# Reading a minibinder's interface, swap by swap

Target, a Lar family restriction alleviation protein from Anaerotruncus rubiinfantis: MADLKPCPFCGSKAEYIERGNEHTGLKETSVHCTSCGTKQVHKWLKYKFDFDFVREKTIEAWNRRITNG

Starting design, a 90-residue minibinder: MEEEAEIRVEEDAGGFRIFIYYNNKNGEPVSYELVYKGPPSRSIKRRMLEFTADYLRYIIEEVEDENPEAARILRRIYRRILRMLRRLEQ

Predicted complex (target, then binder):
């Protein structure tokens, strides 16, 4: 599993989860905080996505915190 | 035609939720959802909106060359997130 940064809200450990239906090609990937329960969920709504791609994108989305807004 | 259904922000006593539906660089639909479970403070709402804005900047950079129409829609959503952030600070 790629390294997940701590939760940006409470600093606790995060966990990656993926679910899919091979017949429909629908994929759901998410990262959630194991303490506060904050989660970032992606649903990939076309059959052409593979899990290696969507997993990498999901982890990157969670880890992206380089900008002070 | 000024309003888009591709973003929803929902708040109640049990949570705060940001939902965005968009097309990626290949025109394939993706939904994004950020959820906080629990009564959200002003600080939590601000942090969630900022986290979503960071995501949108990343996605816009990814799609703008290959799907400029999707990027335009994403930039409109991004500006709406920024407006929400400004309203929280007031």
């Amino acid at each position: 599993m790629a390294d997940l940064k701590p939760c940006p809200f409470c600093g606790s450990k995060a966990e990656y989860i993926e679910r899919g239906n091979e017949h429909t090609g629908l994929k759901e990937t998410s990262v959630h905080c194991t303490s506060c329960g904050t989660k970032q969920v992606h649903k990939w709504l076309k059959y052409k996505f593979d899990f290696d791609f969507v997993r990498e994108k999901t982890i990157e989305a969670w880890n992206r915190r380089i900008t002070n807004g | 035609m000024e309003e888009e259904a591709e973003i929803r922000v929902e708040e109640d006593a049990g949570g705060f939720r940001i939902f965005i539906y968009y097309n990626n660089k290949n025109g394939e639909p993706v939904s994004y959802e950020l959820v906080y479970k629990g009564p959200p403070s002003r600080s939590i709402k601000r942090r969630m909106l900022e986290f979503t804005a960071d995501y949108l900047r990343y996605i816009i950079e990814e799609v703008e060359d290959e799907n400029p129409e999707a990027a335009r829609i994403l930039r409109r959503i991004y500006r709406r997130i920024l407006r929400m952030l400004r309203r929280l600070e007031q």

The binder's third strand pairs with the target's strand around K39 to K43, while its first helix covers target P8 and F9 and reaches the helix bearing target K57 and E60. All structures and binding outcomes here come from computation, not measurement. Each candidate carries swaps made in the best design so far.

## The helix and the paired strand

Q: Binder F51 rests on target P8, F9, Q40 and W62, and binder E62 forms a salt bridge with target K57. How does F51→M/E62→K affect the predicted favourability of binding?

A: It goes down. The pose shifts, M51 lies against target R65 instead, and K62 finds no steady partner. Losing either the ring or the charge pair could be responsible.

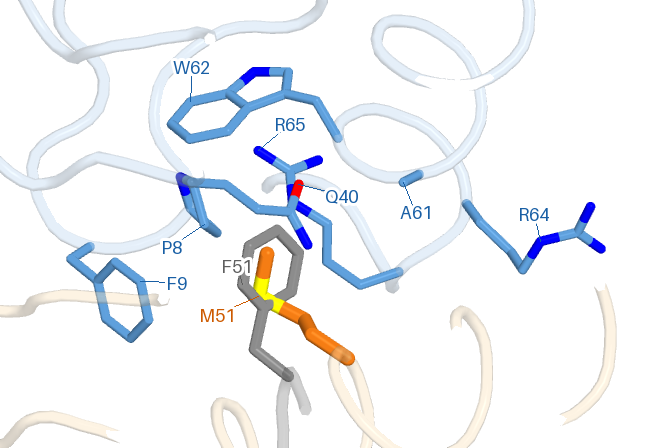
F51→M near target P8, F9, W62 and R65, with the old side chain gray, the new one orange and target residues blue. Throughout, dashed lines are the polar contacts of just the one model drawn; the discussion ignores those that don't recur across predictions.

Q: Strand residues S31 and E33 make backbone hydrogen bonds to target K43 and V41. What would you anticipate from S31→K/E33→H?

A: A predicted decline. Both bonds persist, while K31 adds contact with target L45 and H33 with target V41 and K43. Added positive charge beside a lysine-rich strand may outweigh those gains.

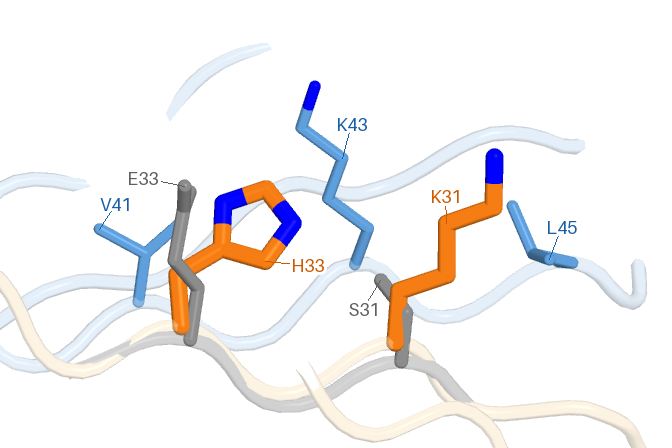
S31→K/E33→H with target V41, K43 and L45.

Q: The binder's loop residue K37 sits near the like charge of target K39. Is K37→R harmful or helpful?

A: Neither; it is modelled as roughly neutral. Arginine keeps a positive charge near that lysine, so probably little changes. The starting design stays.

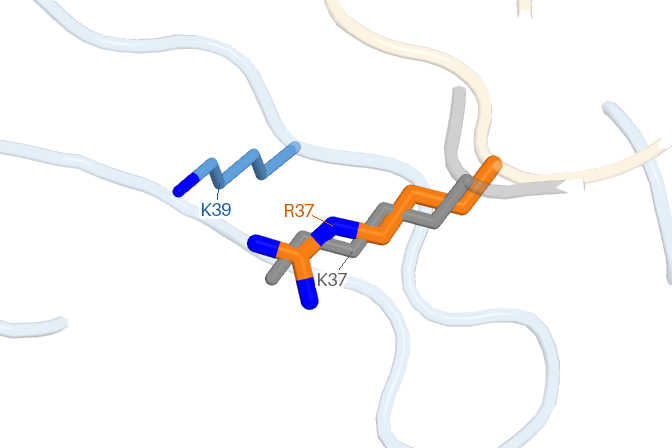
K37→R beside target K39.

Q: S31 pairs with target K43, and the helix's Y55 leans on target H42 and A61. Would S31→L/Y55→S improve our hit?

A: No, a large setback is predicted. L31 keeps the backbone bond, and S55 hydrogen-bonds to target Q40 but loses the ring's packing. That loss is a plausible cause, though leucine may contribute.

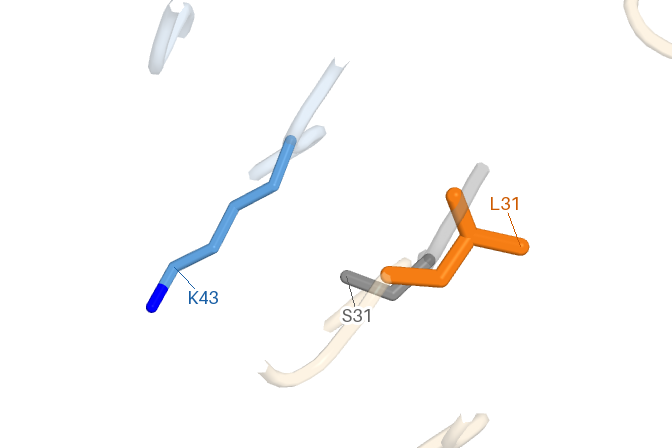
S31→L beside target K43.

Q: E28, at the start of the binder's paired strand, touches target K46 and F49. How does E28→P compare with the best design so far in predicted affinity?

A: It falls far short. P28 retains target F49, but neighbouring P29 loses its backbone bond to target L45. Consecutive prolines may hold this end of the strand in an unsuitable shape.

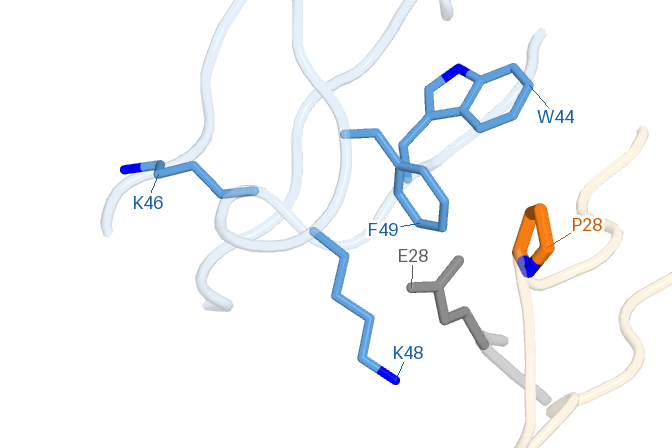
E28→P near target W44, K46, K48 and F49.

Q: E28 meets target K46 and F49, while the helix's Y58 hydrogen-bonds to target K57 and E60 and packs against E60 and R64. What does E28→A/Y58→E do to computed binding?

A: It weakens it. A28 has no steady contact, and P29 again loses its backbone bond. E58 gains a salt bridge to target R64 but sits near target E60, whose repulsion may offset it.

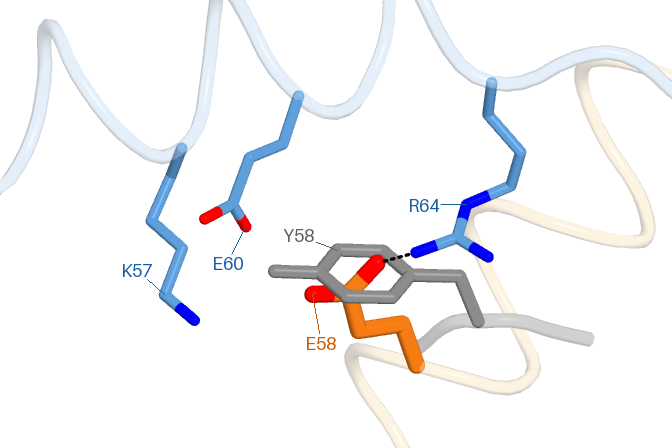
Y58→E among target K57, E60 and R64.

Q: On the binder's strand, Y32 covers target Q40 and H42, hydrogen-bonding to the former, and E33 pairs with target V41. What would you expect of Y32→V/E33→Q?

A: A steep predicted decline, with no reliable placement of the binder. Removing the broad aromatic surface may be the cause, but neither swap is tested alone.

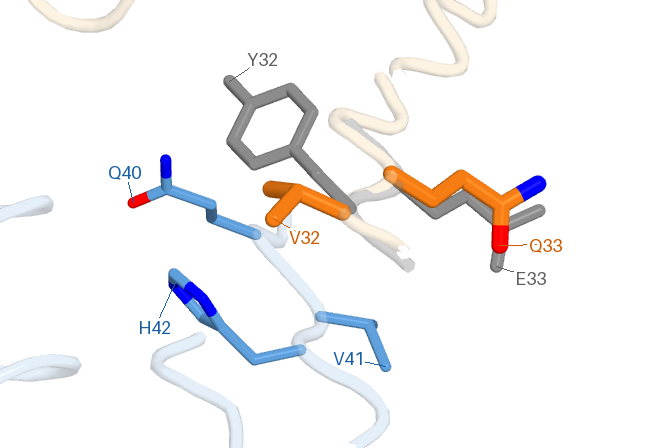
Y32→V/E33→Q with target Q40, V41 and H42.

Q: Binder V30 sits against target W44, and S31 pairs with target K43. Is V30→E/S31→F helpful or harmful?

A: Very harmful, by prediction, leaving the binding pose uncertain. A charged glutamate probably suits the tryptophan's face poorly, and phenylalanine's bulk could also interfere.

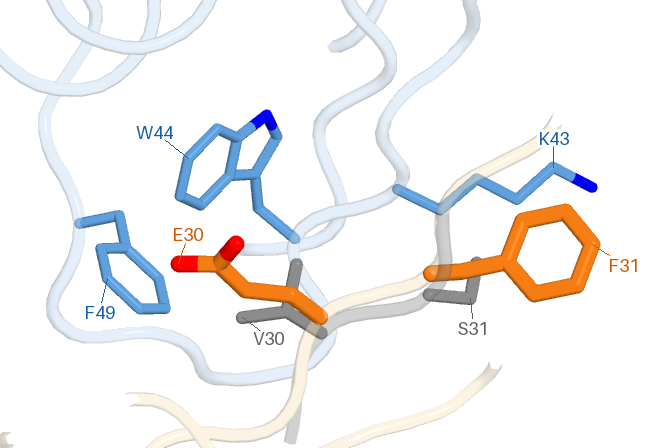
V30→E/S31→F near target K43, W44 and F49.

## Around target F9 and its neighbours

Q: I44, in the binder's helix, only grazes target F9. Would adopting I44→M improve our hit?

A: Yes, an improvement is predicted, and the swap is carried forward. Methionine's longer, flexible chain settles against target F9, probably burying the ring more fully. Binder L34 now reaches it too, Y55 hydrogen-bonds to target H42, and binder R57 meets target I66.

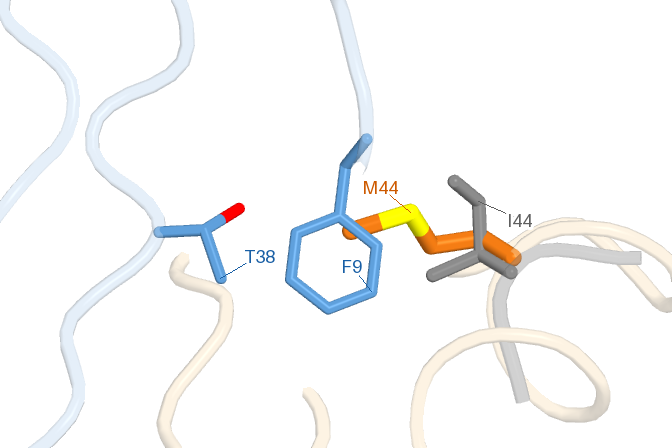
I44→M beside target F9 and T38.

Q: The helix's E50 has no lasting contact with the target. How does E50→L compare with the best design so far?

A: Its predicted affinity falls far short. L50 finds no partner either, while binder Y21, L34 and R57 lose their contacts with target L45, F9 and I66, respectively. The effect seems indirect, and the contacts do not reveal its cause.

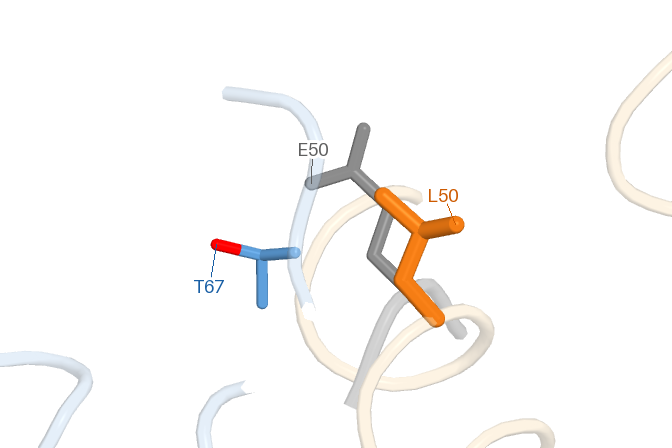
E50→L near target T67.

Q: Helix residue M48 also lies against target F9. How does M48→Q affect the predicted favourability of binding?

A: It goes down sharply. Q48 hardly reaches the ring, and binder L34 loses target F9 and Q40, although binder Y36 picks up F9. A polar amide likely disrupts this hydrophobic cluster.

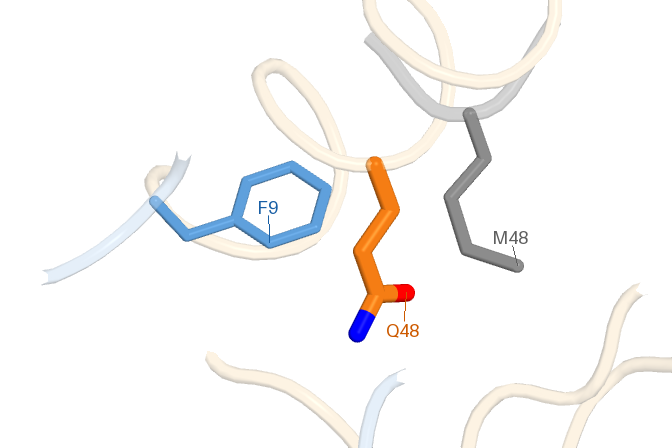
M48→Q beside target F9.

Q: Binder Y32 lies across target Q40 and H42, with a hydrogen bond to Q40. If you tried Y32→W, what would you anticipate?

A: Essentially no predicted change, so tyrosine stays. Tryptophan preserves both the packing and the bond, suggesting room for a larger ring, while contacts elsewhere are gained and lost.

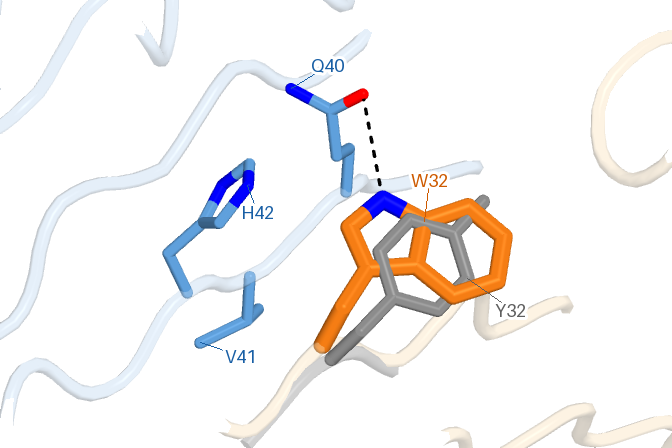
Y32→W with target Q40, V41 and H42.

## Across the interface and its rim

Q: Binder K37 now lacks a steady partner, while the helix's D54 touches target I66 and T67 and hydrogen-bonds to T67. Is K37→P/D54→N harmful or helpful?

A: Helpful, as modelled, and both swaps are kept. P37 packs against target G37. N54 retains target I66 but loses T67, and binder Y32 loses its hydrogen bond to target Q40. A stiffer loop or a neutral amide beside isoleucine might help; their shares cannot be separated.

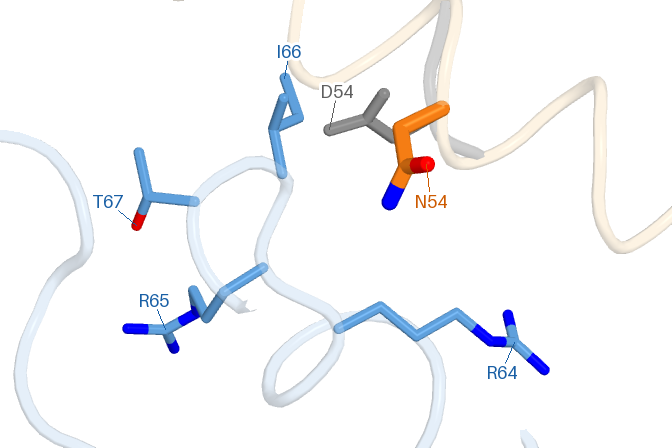
D54→N near target R64, R65, I66 and T67.

Q: Binder E28 now touches target Y47, and Y32 still covers target Q40 and H42. Would E28→T/Y32→F improve our hit?

A: No, a setback is predicted. F32 keeps the ring's contacts, and T28 meets target K46, K48 and F49. Every replacement of E28 here accompanies a decline, so its negative charge may suit those nearby lysines, though the missing hydroxyl at 32 could matter.

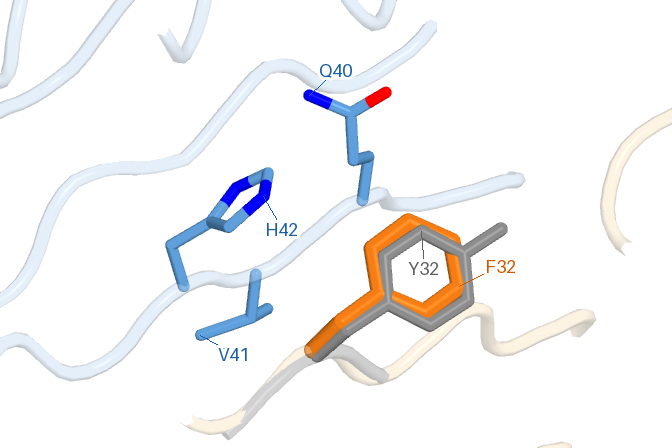
Y32→F with target Q40, V41 and H42.

Q: Binder loop residue N26 makes no steady contact, while F51 rests on target P8, F9 and W62. How does N26→G/F51→H compare with the best design so far?

A: It falls short in predicted affinity. G26 stays unengaged. H51 gains hydrogen bonds to target Q40 and the A61 backbone but loses P8. This patch may prefer a nonpolar ring, although glycine could also loosen the loop.

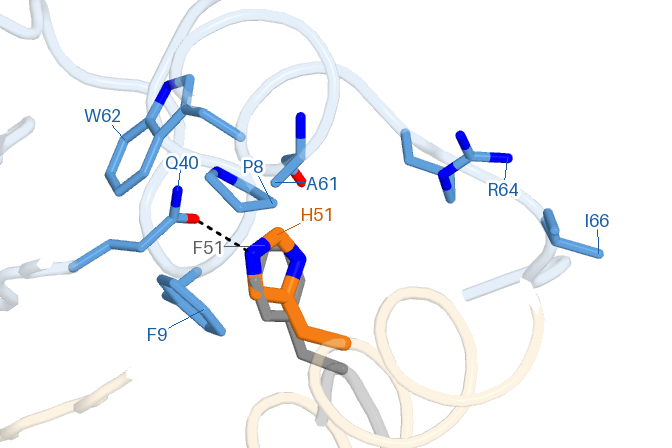
F51→H among target P8, F9, Q40, A61 and W62.

Q: Binder E62 forms a salt bridge with target K57 but lies near the like charge of target E60. What does E62→Q do to computed binding?

A: It weakens it. Q62 scarcely reaches target K57. The salt bridge appears to be worth more than relief from the repulsion, which also fits the earlier decline with lysine here.

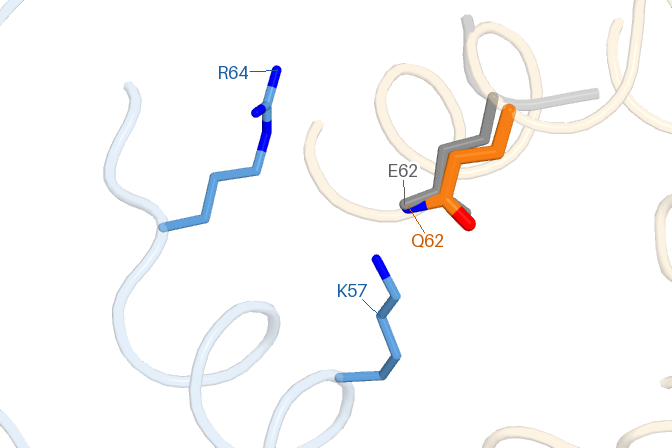
E62→Q near target K57 and R64.

Q: Y21, on the binder's second strand, packs against target L45, and E50 just brushes target I66. What would you expect of Y21→H/E50→D?

A: A predicted decline. D50 packs against target I66, but H21 largely loses target L45. The smaller ring may cover leucine poorly, or aspartate may support the helix less well than glutamate.

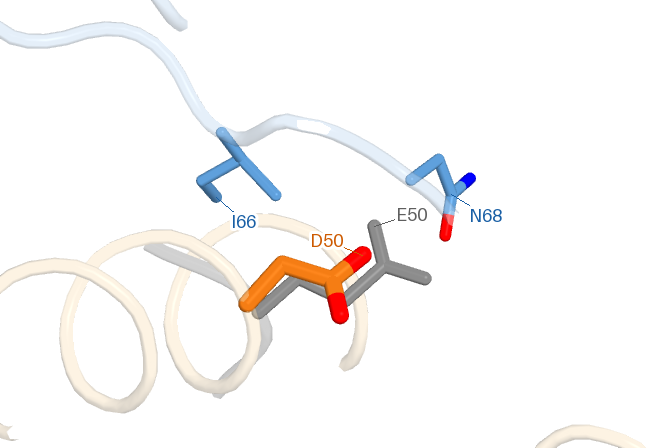
E50→D near target I66 and N68.

## What this target wants

The best design overall carries K37→P/I44→M/D54→N and is predicted to bind far better than the start.

Final sequence: MEEEAEIRVEEDAGGFRIFIYYNNKNGEPVSYELVYPGPPSRSMKRRMLEFTANYLRYIIEEVEDENPEAARILRRIYRRILRMLRRLEQ

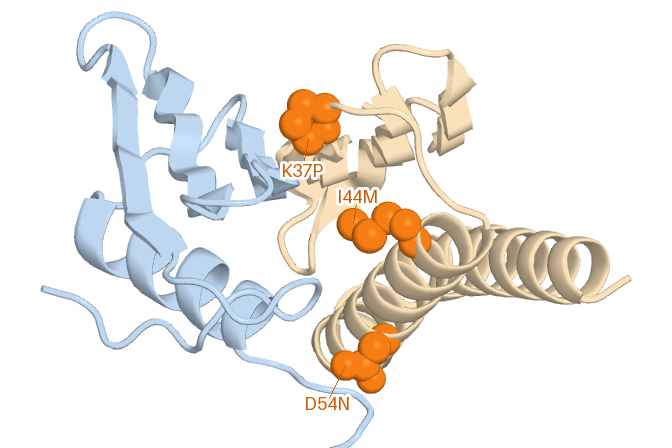
The final complex, with the target pale blue, the binder pale orange and side chains that differ from the start as orange spheres.

The predictions favor a binder strand paired with the target's through backbone bonds at positions 29, 31, 33 and 35, beside a hydrophobic cluster in which binder L34, M44, M48 and F51 surround target F9. Single swaps support methionine at 44 and 48, glutamate at 62 opposite target K57, and either tyrosine or tryptophan at 32. With less certainty, because the swaps come in pairs, they favor valine at 30, tyrosines at 21, 55 and 58, and P37 together with N54.

They disfavor polar replacements around target F9, proline at 28 and leucine at 50. Glutamate looks the safer choice at both of the latter positions, even where it makes little direct contact.